A proline sits in a loop of the target, a cupin domain-containing protein, just past the end of a strand. Its side chain closes back onto the backbone, making a rigid, nonpolar ring and leaving no amide hydrogen to donate.

The target's sequence: MHITRLADAKPFDPPGHRGVGPVRLQGGETAPTEGITVALSHYLPGGQAEMAPQPAETVYVVVAGELVVISEGTEETLRLYDSAHFTAGTLRQVTNRTQLPASILVIRPTGG

The binder was a nanobody, which began as: EVQLVESGGGLVQAGGSLRLSCVASGITGRLKYMAWYRQPPGNERDWVATILDVKTVYADSVKGRFTVSRDNAKNTLYLQMNSLEPEDTATYYCWDYDYEIWGQGTLVTVSS

Predicted starting complex, target first:
Amino acid sequence: MHITRLADAKPFDPPGHRGVGPVRLQGGETAPTEGITVALSHYLPGGQAEMAPQPAETVYVVVAGELVVISEGTEETLRLYDSAHFTAGTLRQVTNRTQLPASILVIRPTGG
Amino acid sequence: EVQLVESGGGLVQAGGSLRLSCVASGITGRLKYMAWYRQPPGNERDWVATILDVKTVYADSVKGRFTVSRDNAKNTLYLQMNSLEPEDTATYYCWDYDYEIWGQGTLVTVSS
Repeated sequence: MHITRLADAKPFDPPGHRGVGPVRLQGGETAPTEGITVALSHYLPGGQAEMAPQPAETVYVVVAGELVVISEGTEETLRLYDSAHFTAGTLRQVTNRTQLPASILVIRPTGG
Repeated sequence: EVQLVESGGGLVQAGGSLRLSCVASGITGRLKYMAWYRQPPGNERDWVATILDVKTVYADSVKGRFTVSRDNAKNTLYLQMNSLEPEDTATYYCWDYDYEIWGQGTLVTVSS
């Protein structure tokens, strides 16, 4: 068992994100995993992940607030505990259109 | 420590070509999920292309002119840029989705 305490979770700076603060919960160098990575991403009001491809099969789970997801011409609002699945290479945009912070878990396979 | 180092930038006339390299060091496997981004002067980073295991996805603005390739034996990602335009002037960065790191960037200047 490996526990990552939130206070020790390392931030990272993903491309194409504005007003978004992600931390690595499991996976990566300091908490290696065999097949699964987990990040926690916080979106400020107006925060956005720009339209870009998912690098791998990806699941989002909303854990606070709500987020608008746009993919392949479809727009959906995800609220607490709603989840979205994306295949690798699927383009998506994510926006917090509310006046409250929002947060998601981002779950992906490891590279290998 | 994992590091990405870009190279191959420089001054080129419009219509010209350049090949950028991104060399990874300190990794324990092969490069899998990587991207090229660019930051025009005074602007934010824009997505250029993403390489997955067997698929590459390009931004519309570079499709048909830019090609991404990878040499796993050298842990190196390449960006072949053809038919360069002044609007392609930017600092080019590579990004690794698994290690969540940026390179330091390489400047490309396209003169008219």

Residues are numbered sequentially along each chain, not by an antibody scheme, and that proline is the target's P55. Every structure here was predicted, and every verdict on binding was computed from those structures rather than measured.

The first substitution, T50→W in the binder's CDR2, improved predicted binding. The starting design could not be placed reliably on the target, whereas W50 settled against the target's P53 and P55. A broad indole ring suits the face of a proline, and it probably supplied an anchor that the small threonine could not. This variant became the running best.

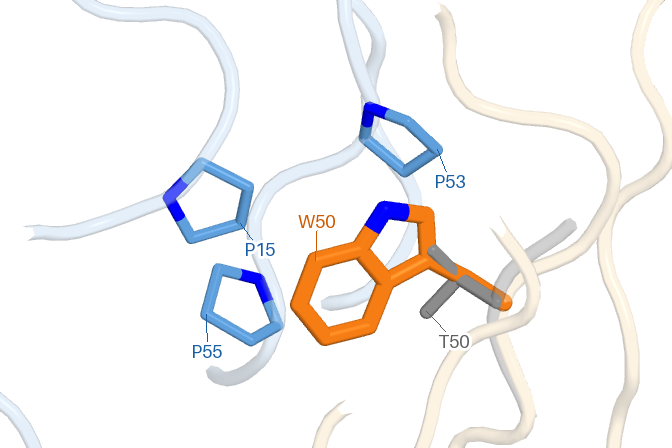
T50→W is shown near the target's P15, P53 and P55, with the old side chain gray, the new one orange and target residues blue. Only one of the repeated predictions is pictured each time, with dashes for its possible hydrogen bonds; a bond that most other predictions lack is treated as absent in the text.

The Y97→F variant, altered in CDR3, was predicted to bind about equally well. Tyrosine had rested on the target's P55, and phenylalanine kept that contact while also reaching R108. The hydroxyl seemed dispensable in this setting, but removing it brought no clear gain, so the substitution was not kept.

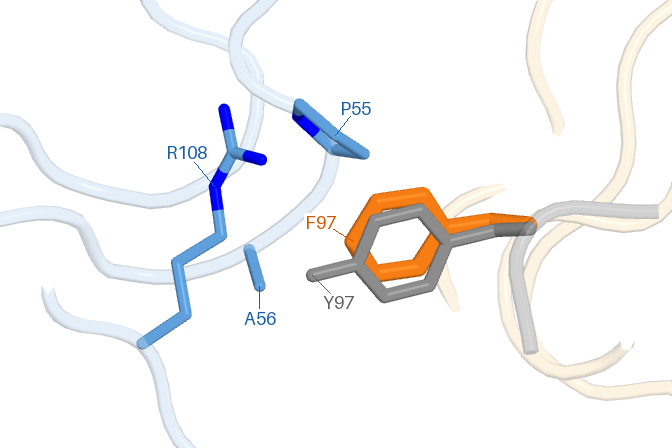
Y97→F is shown beside the target's P55, A56 and R108.

In the model, pairing L52→G in CDR2 with Y97→F appeared to leave the binder far better at binding. L52 had touched the target's P55, while glycine made no lasting contact, and F97 now lay against P55, A56 and R108. The binder's Y33 moved from the target's G111 to P55, A56 and A88. Meanwhile, binder E44 lost a salt bridge to target R18, and binder V57 left target P53.

Since Y97→F alone had been neutral, the gain seems to have needed G52, by itself or together with F97. Removing the leucine may have let neighboring rings fit more closely around the proline. Both substitutions were carried forward.

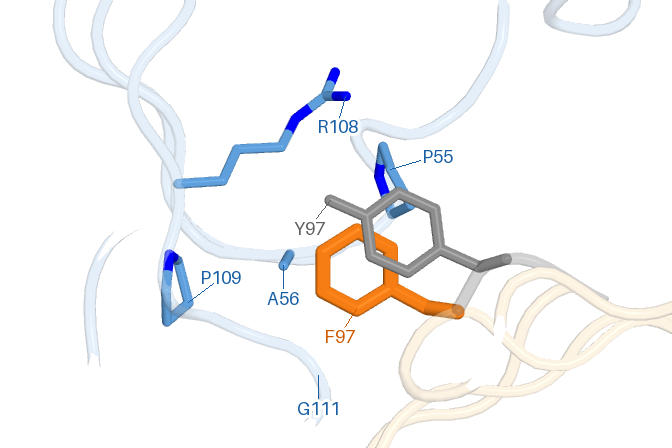
Y97→F is shown among the target's P55, A56, R108, P109 and G111.

The binder bearing E100→D in CDR3 was predicted to stick better than the running best. Glutamate had formed a salt bridge with the target's R24, and the shorter aspartate had no regular partner. The contacts do not explain why giving up a charge pair should help. D100 was kept.

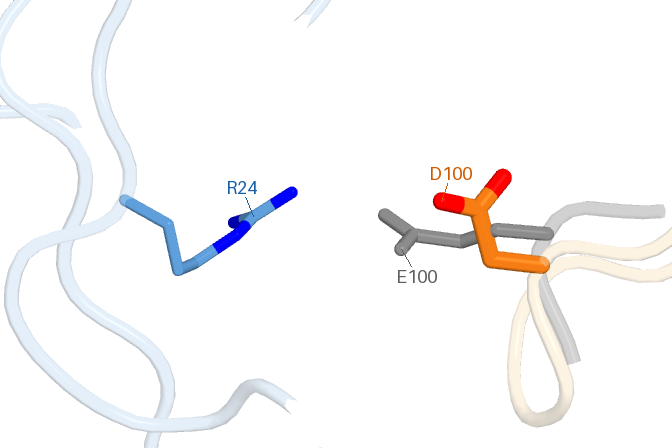
E100→D is shown with the target's R24.

The variant combining Y33→F in CDR1 with V57→I in CDR2 was classed as strongly reducing predicted affinity. F33 met the target's P55, A56 and A88 as tyrosine had, and I57 met G89 and L91 as valine had. These unchanged partners leave the drop unexplained, and the missing hydroxyl cannot be separated from the added bulk. Neither substitution was kept.

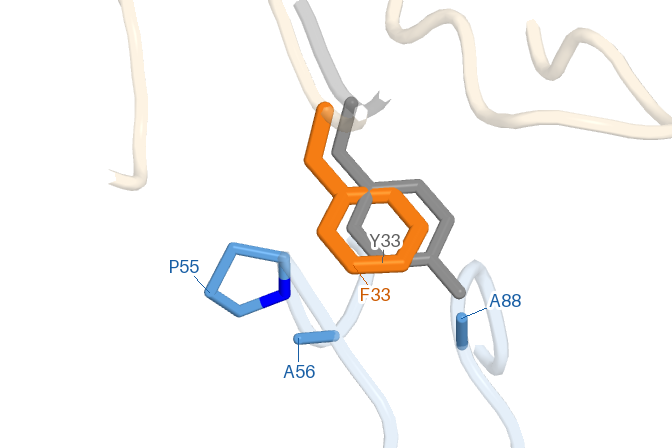
Y33→F is shown against the target's P55, A56 and A88.

With Y33→R and F97→Y, the next variant performed better in the model than the running best. R33 touched only the target's A56, giving up P55 and A88. The restored Y97 kept the ring's contacts with target P55, A56 and R108 and added a hydrogen bond to the backbone of P109, although binder D98 lost its bond to the backbone of target G111. Tyrosine's hydroxyl may now have found a use, but the credit belongs to the pair. This variant became the running best.

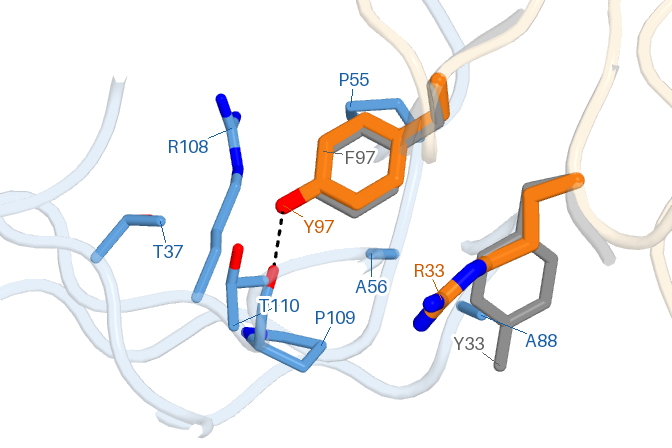
F97→Y and Y33→R are shown with target residues including P55, A56, A88, R108 and P109.

When introduced together, W50→T and the CDR3 substitution Y99→R severely impaired predicted binding. W50 had spanned the target's P53, P55, A88 and G89 and hydrogen-bonded to the P55 backbone, whereas threonine reached only P53. The binder changed position, and its framework residue W47 lost both a hydrogen bond to the backbone of target M51 and contact with A52. Neither residue at position 99 engaged the target consistently, which casts suspicion on the loss of tryptophan without isolating it. The pair was discarded.

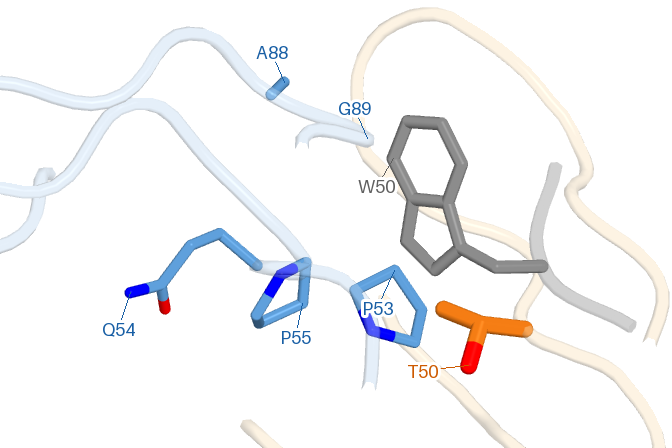
W50→T is shown near the target's P53, Q54, P55, A88 and G89.

The variant with R33→Y and Y99→R was expected to bind far worse and was set aside. Y33 added the target's P55 and G111 to the A56 contact that arginine had made, and R99 again found no stable partner. However, binder W47 lost its hold on target M51 and A52, and binder W50 lost its bond to the P55 backbone. Local gains may have been outweighed by these losses elsewhere, though either substitution could have caused them.

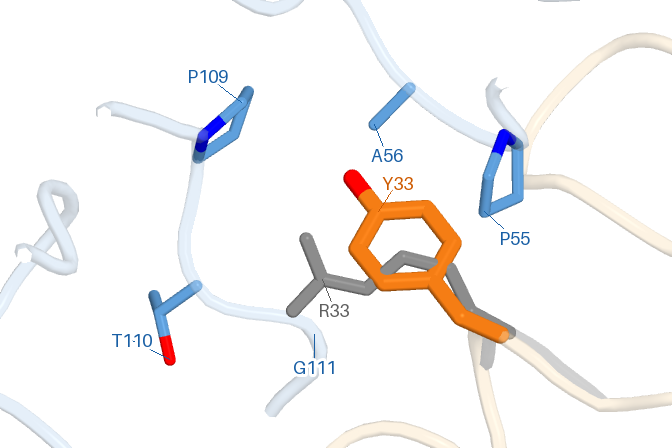
R33→Y is shown with the old binder laid onto the new pose, near the target's P55, A56, P109, T110 and G111.

In the model, R33→Y together with W50→T appeared to leave the binder far worse at binding. Y33 spread across the target's P55, A56, T110 and G111, while T50 retained P53 and P55 but lost A88, G89 and the backbone bond. The binder slid into a different position, where its K32, V57 and W95 found new contacts but its W47 parted from target M51 and A52. A ring at position 33 apparently could not stand in for the one at 50, and the running best was unchanged.

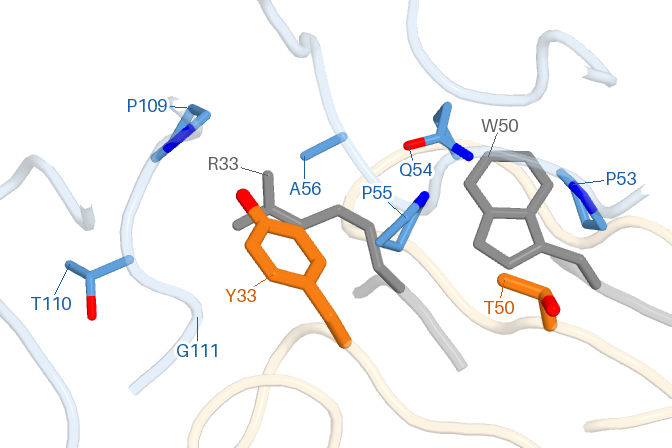
R33→Y and W50→T are shown with target residues including P53, P55, A56, T110 and G111.

The binder bearing R33→W and the CDR2 substitution K55→T was predicted to stick far worse than the running best. Before the change, its R33 had touched target A56 and its K55 had only grazed target A88, G89 and T90. Afterward, no trustworthy arrangement of the complex emerged, so there were no new contacts to interpret. Crowding by tryptophan is one possible cause, and the loss of lysine is another. Both substitutions were dropped.

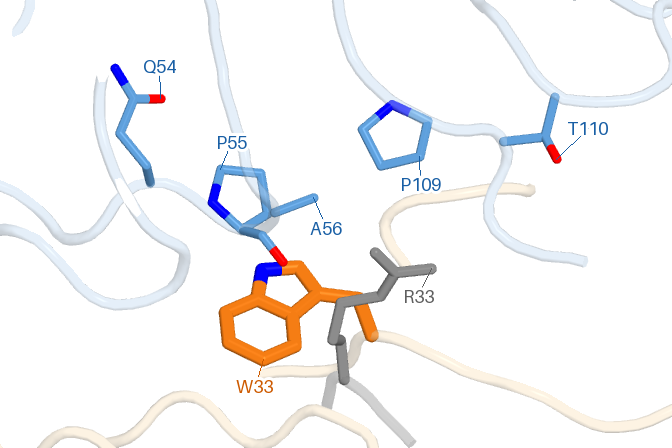
R33→W is shown near the target's Q54, P55, A56, P109 and T110.

The CDR3 substitution D98→E was classed as neutral for predicted affinity. Both acids lay against the target's G111, so the longer side chain preserved the charge without finding anything new. D98 stayed.

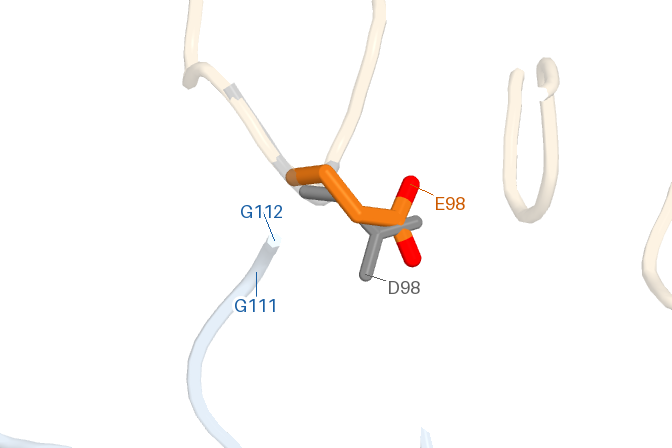
D98→E is shown beside the target's G111 and G112.

Against the target, the variant with R33→V and V57→L performed far worse in the prediction than the running best. Position 33 traded target A56 for P55, and position 57 traded target L91 for P53 while keeping G89. The binder's W50 lost both its nonpolar contact and its hydrogen bond with P55. The new side chains may have intruded on the prolines that tryptophan had covered, though neither can be blamed alone. The variant was rejected.

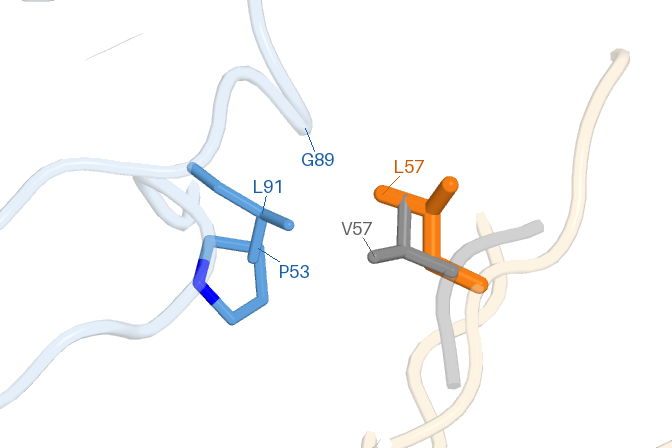
V57→L is shown with the target's P53, G89 and L91.

Introduced alone, Y97→I impaired predicted binding and was not kept. Isoleucine held on to the target's P55 but lost A56, R108 and the hydrogen bond to the P109 backbone. Nonpolar character seemed insufficient here without tyrosine's reach and polar tip.

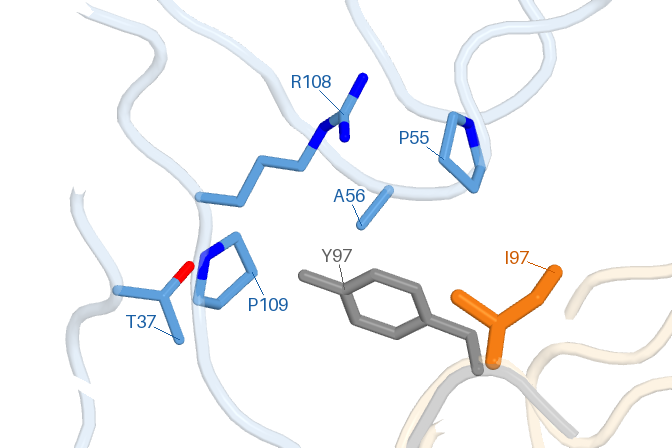
Y97→I is shown among the target's T37, P55, A56, R108 and P109.

The variant carrying only W50→T was predicted to bind far worse. Threonine still touched the target's P53 and P55, but lost A88, G89 and the bond to the P55 backbone. Once more the binder moved, bringing its K32 to target G111 and its R33 to target P55 and P109, while its W47 left target M51 and A52. Removing tryptophan was thus sufficient for a large loss, probably because the indole both covered its own patch and held the framework in place. W50 stayed.

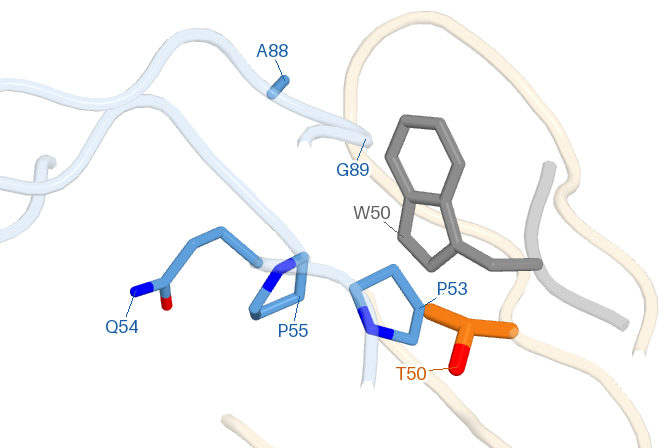
W50→T is shown against the target's P53, Q54, P55, A88 and G89.

In the model, R33→H with Y97→G appeared to leave the binder worse at binding. Glycine merely brushed the target's P55 and lost tyrosine's other contacts, while H33 reached P55 and A88 as well as A56. In CDR3, D98 exchanged its packing against target G111 for a hydrogen bond between backbones, Y99 met G111, and D100 formed a salt bridge with target R24. These additions may have cushioned the loss of the ring, but the pair was not carried forward.

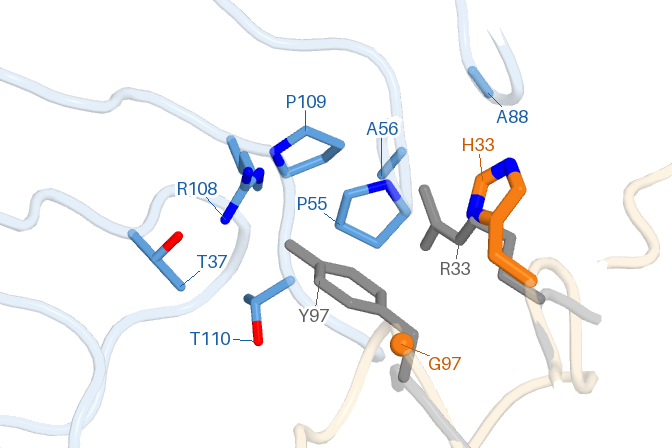
R33→H and Y97→G are shown with target residues including P55, A56, A88, R108 and P109.

The binder bearing Y97→Q was expected to stick far worse than the running best. With tyrosine's contacts to target P55, A56, R108 and P109 removed, the model could no longer place the binder with any certainty. Glutamine can form hydrogen bonds, but its flexible chain was presumably a poor replacement for a flat ring. It was discarded.

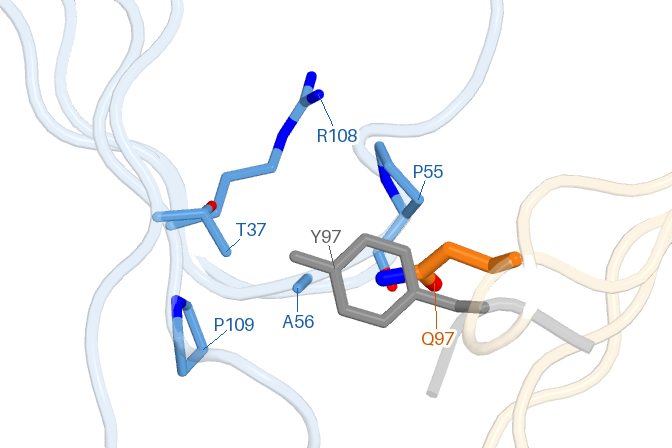
Y97→Q is shown near the target's T37, P55, A56, R108 and P109.

Y97→R was classed as sharply lowering predicted affinity and was not adopted. Arginine preserved the contact with target P55 and even a hydrogen bond to the P109 backbone, but lost A56 and R108. The bond alone was evidently not enough, and a positive charge near the target's R108 may have added a penalty.

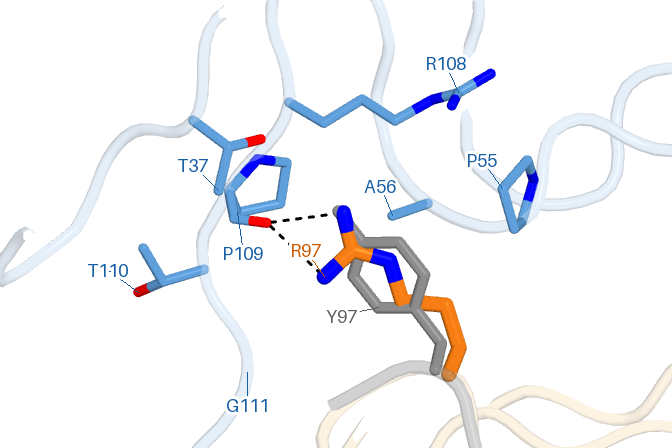
Y97→R is shown with target residues including P55, A56, R108 and P109.

The Y97→P variant performed far worse in the model than the running best. Proline retained only the target's P55, and a new backbone hydrogen bond between binder D98 and target G111 did not compensate. Proline's small ring lacks tyrosine's reach and may also have constrained CDR3. Y97 remained.

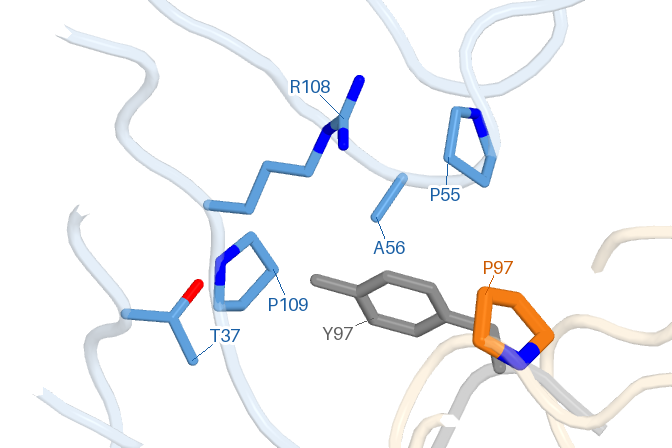
Y97→P is shown beside the target's T37, P55, A56, R108 and P109.

The best design overall was the sixth variant, which carried Y33→R, T50→W, L52→G and E100→D, with position 97 back at its original tyrosine. It was predicted to bind far better than the starting design, and its interface was modelled with confidence.

Its sequence: EVQLVESGGGLVQAGGSLRLSCVASGITGRLKRMAWYRQPPGNERDWVAWIGDVKTVYADSVKGRFTVSRDNAKNTLYLQMNSLEPEDTATYYCWDYDYDIWGQGTLVTVSS

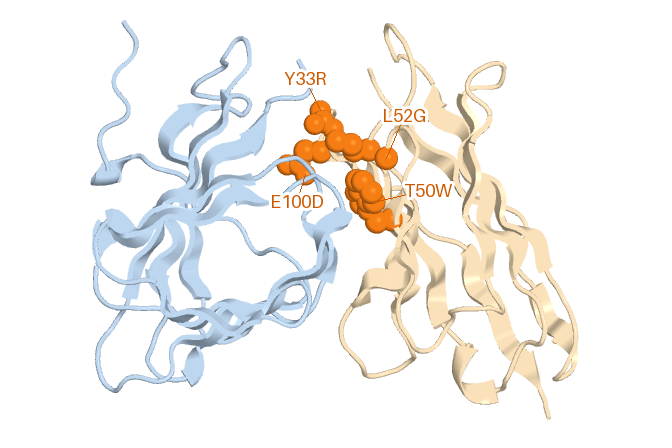
The whole final complex is shown with the target pale blue, the binder pale orange and the side chains that differ from the start as orange spheres.

The predictions favor a binder that surrounds the target's P55 with aromatic rings and hydrogen-bonds to the nearby backbone. At binder position 50, that means tryptophan, broad enough to cover target P53, P55, A88 and G89. At position 97 it means tyrosine, reaching target P55, A56 and R108 and bonding to P109, although phenylalanine served in earlier designs. Unvaried binder residues complete the surface, with W95 on target P55, W47 along target M51 to P53 and L91, and Y37 and W102 on target P15.

Around this core, the predictions favor glycine at binder position 52, aspartate at 100 and either acid at 98. They also favor arginine at 33 and valine at 57, though those positions were only ever changed alongside others. They argue against shrinking W50 to threonine, placing a nonaromatic residue at 97, or accepting new contacts that come at the cost of the hydrogen bonds from W47 and W50 to the target's backbone.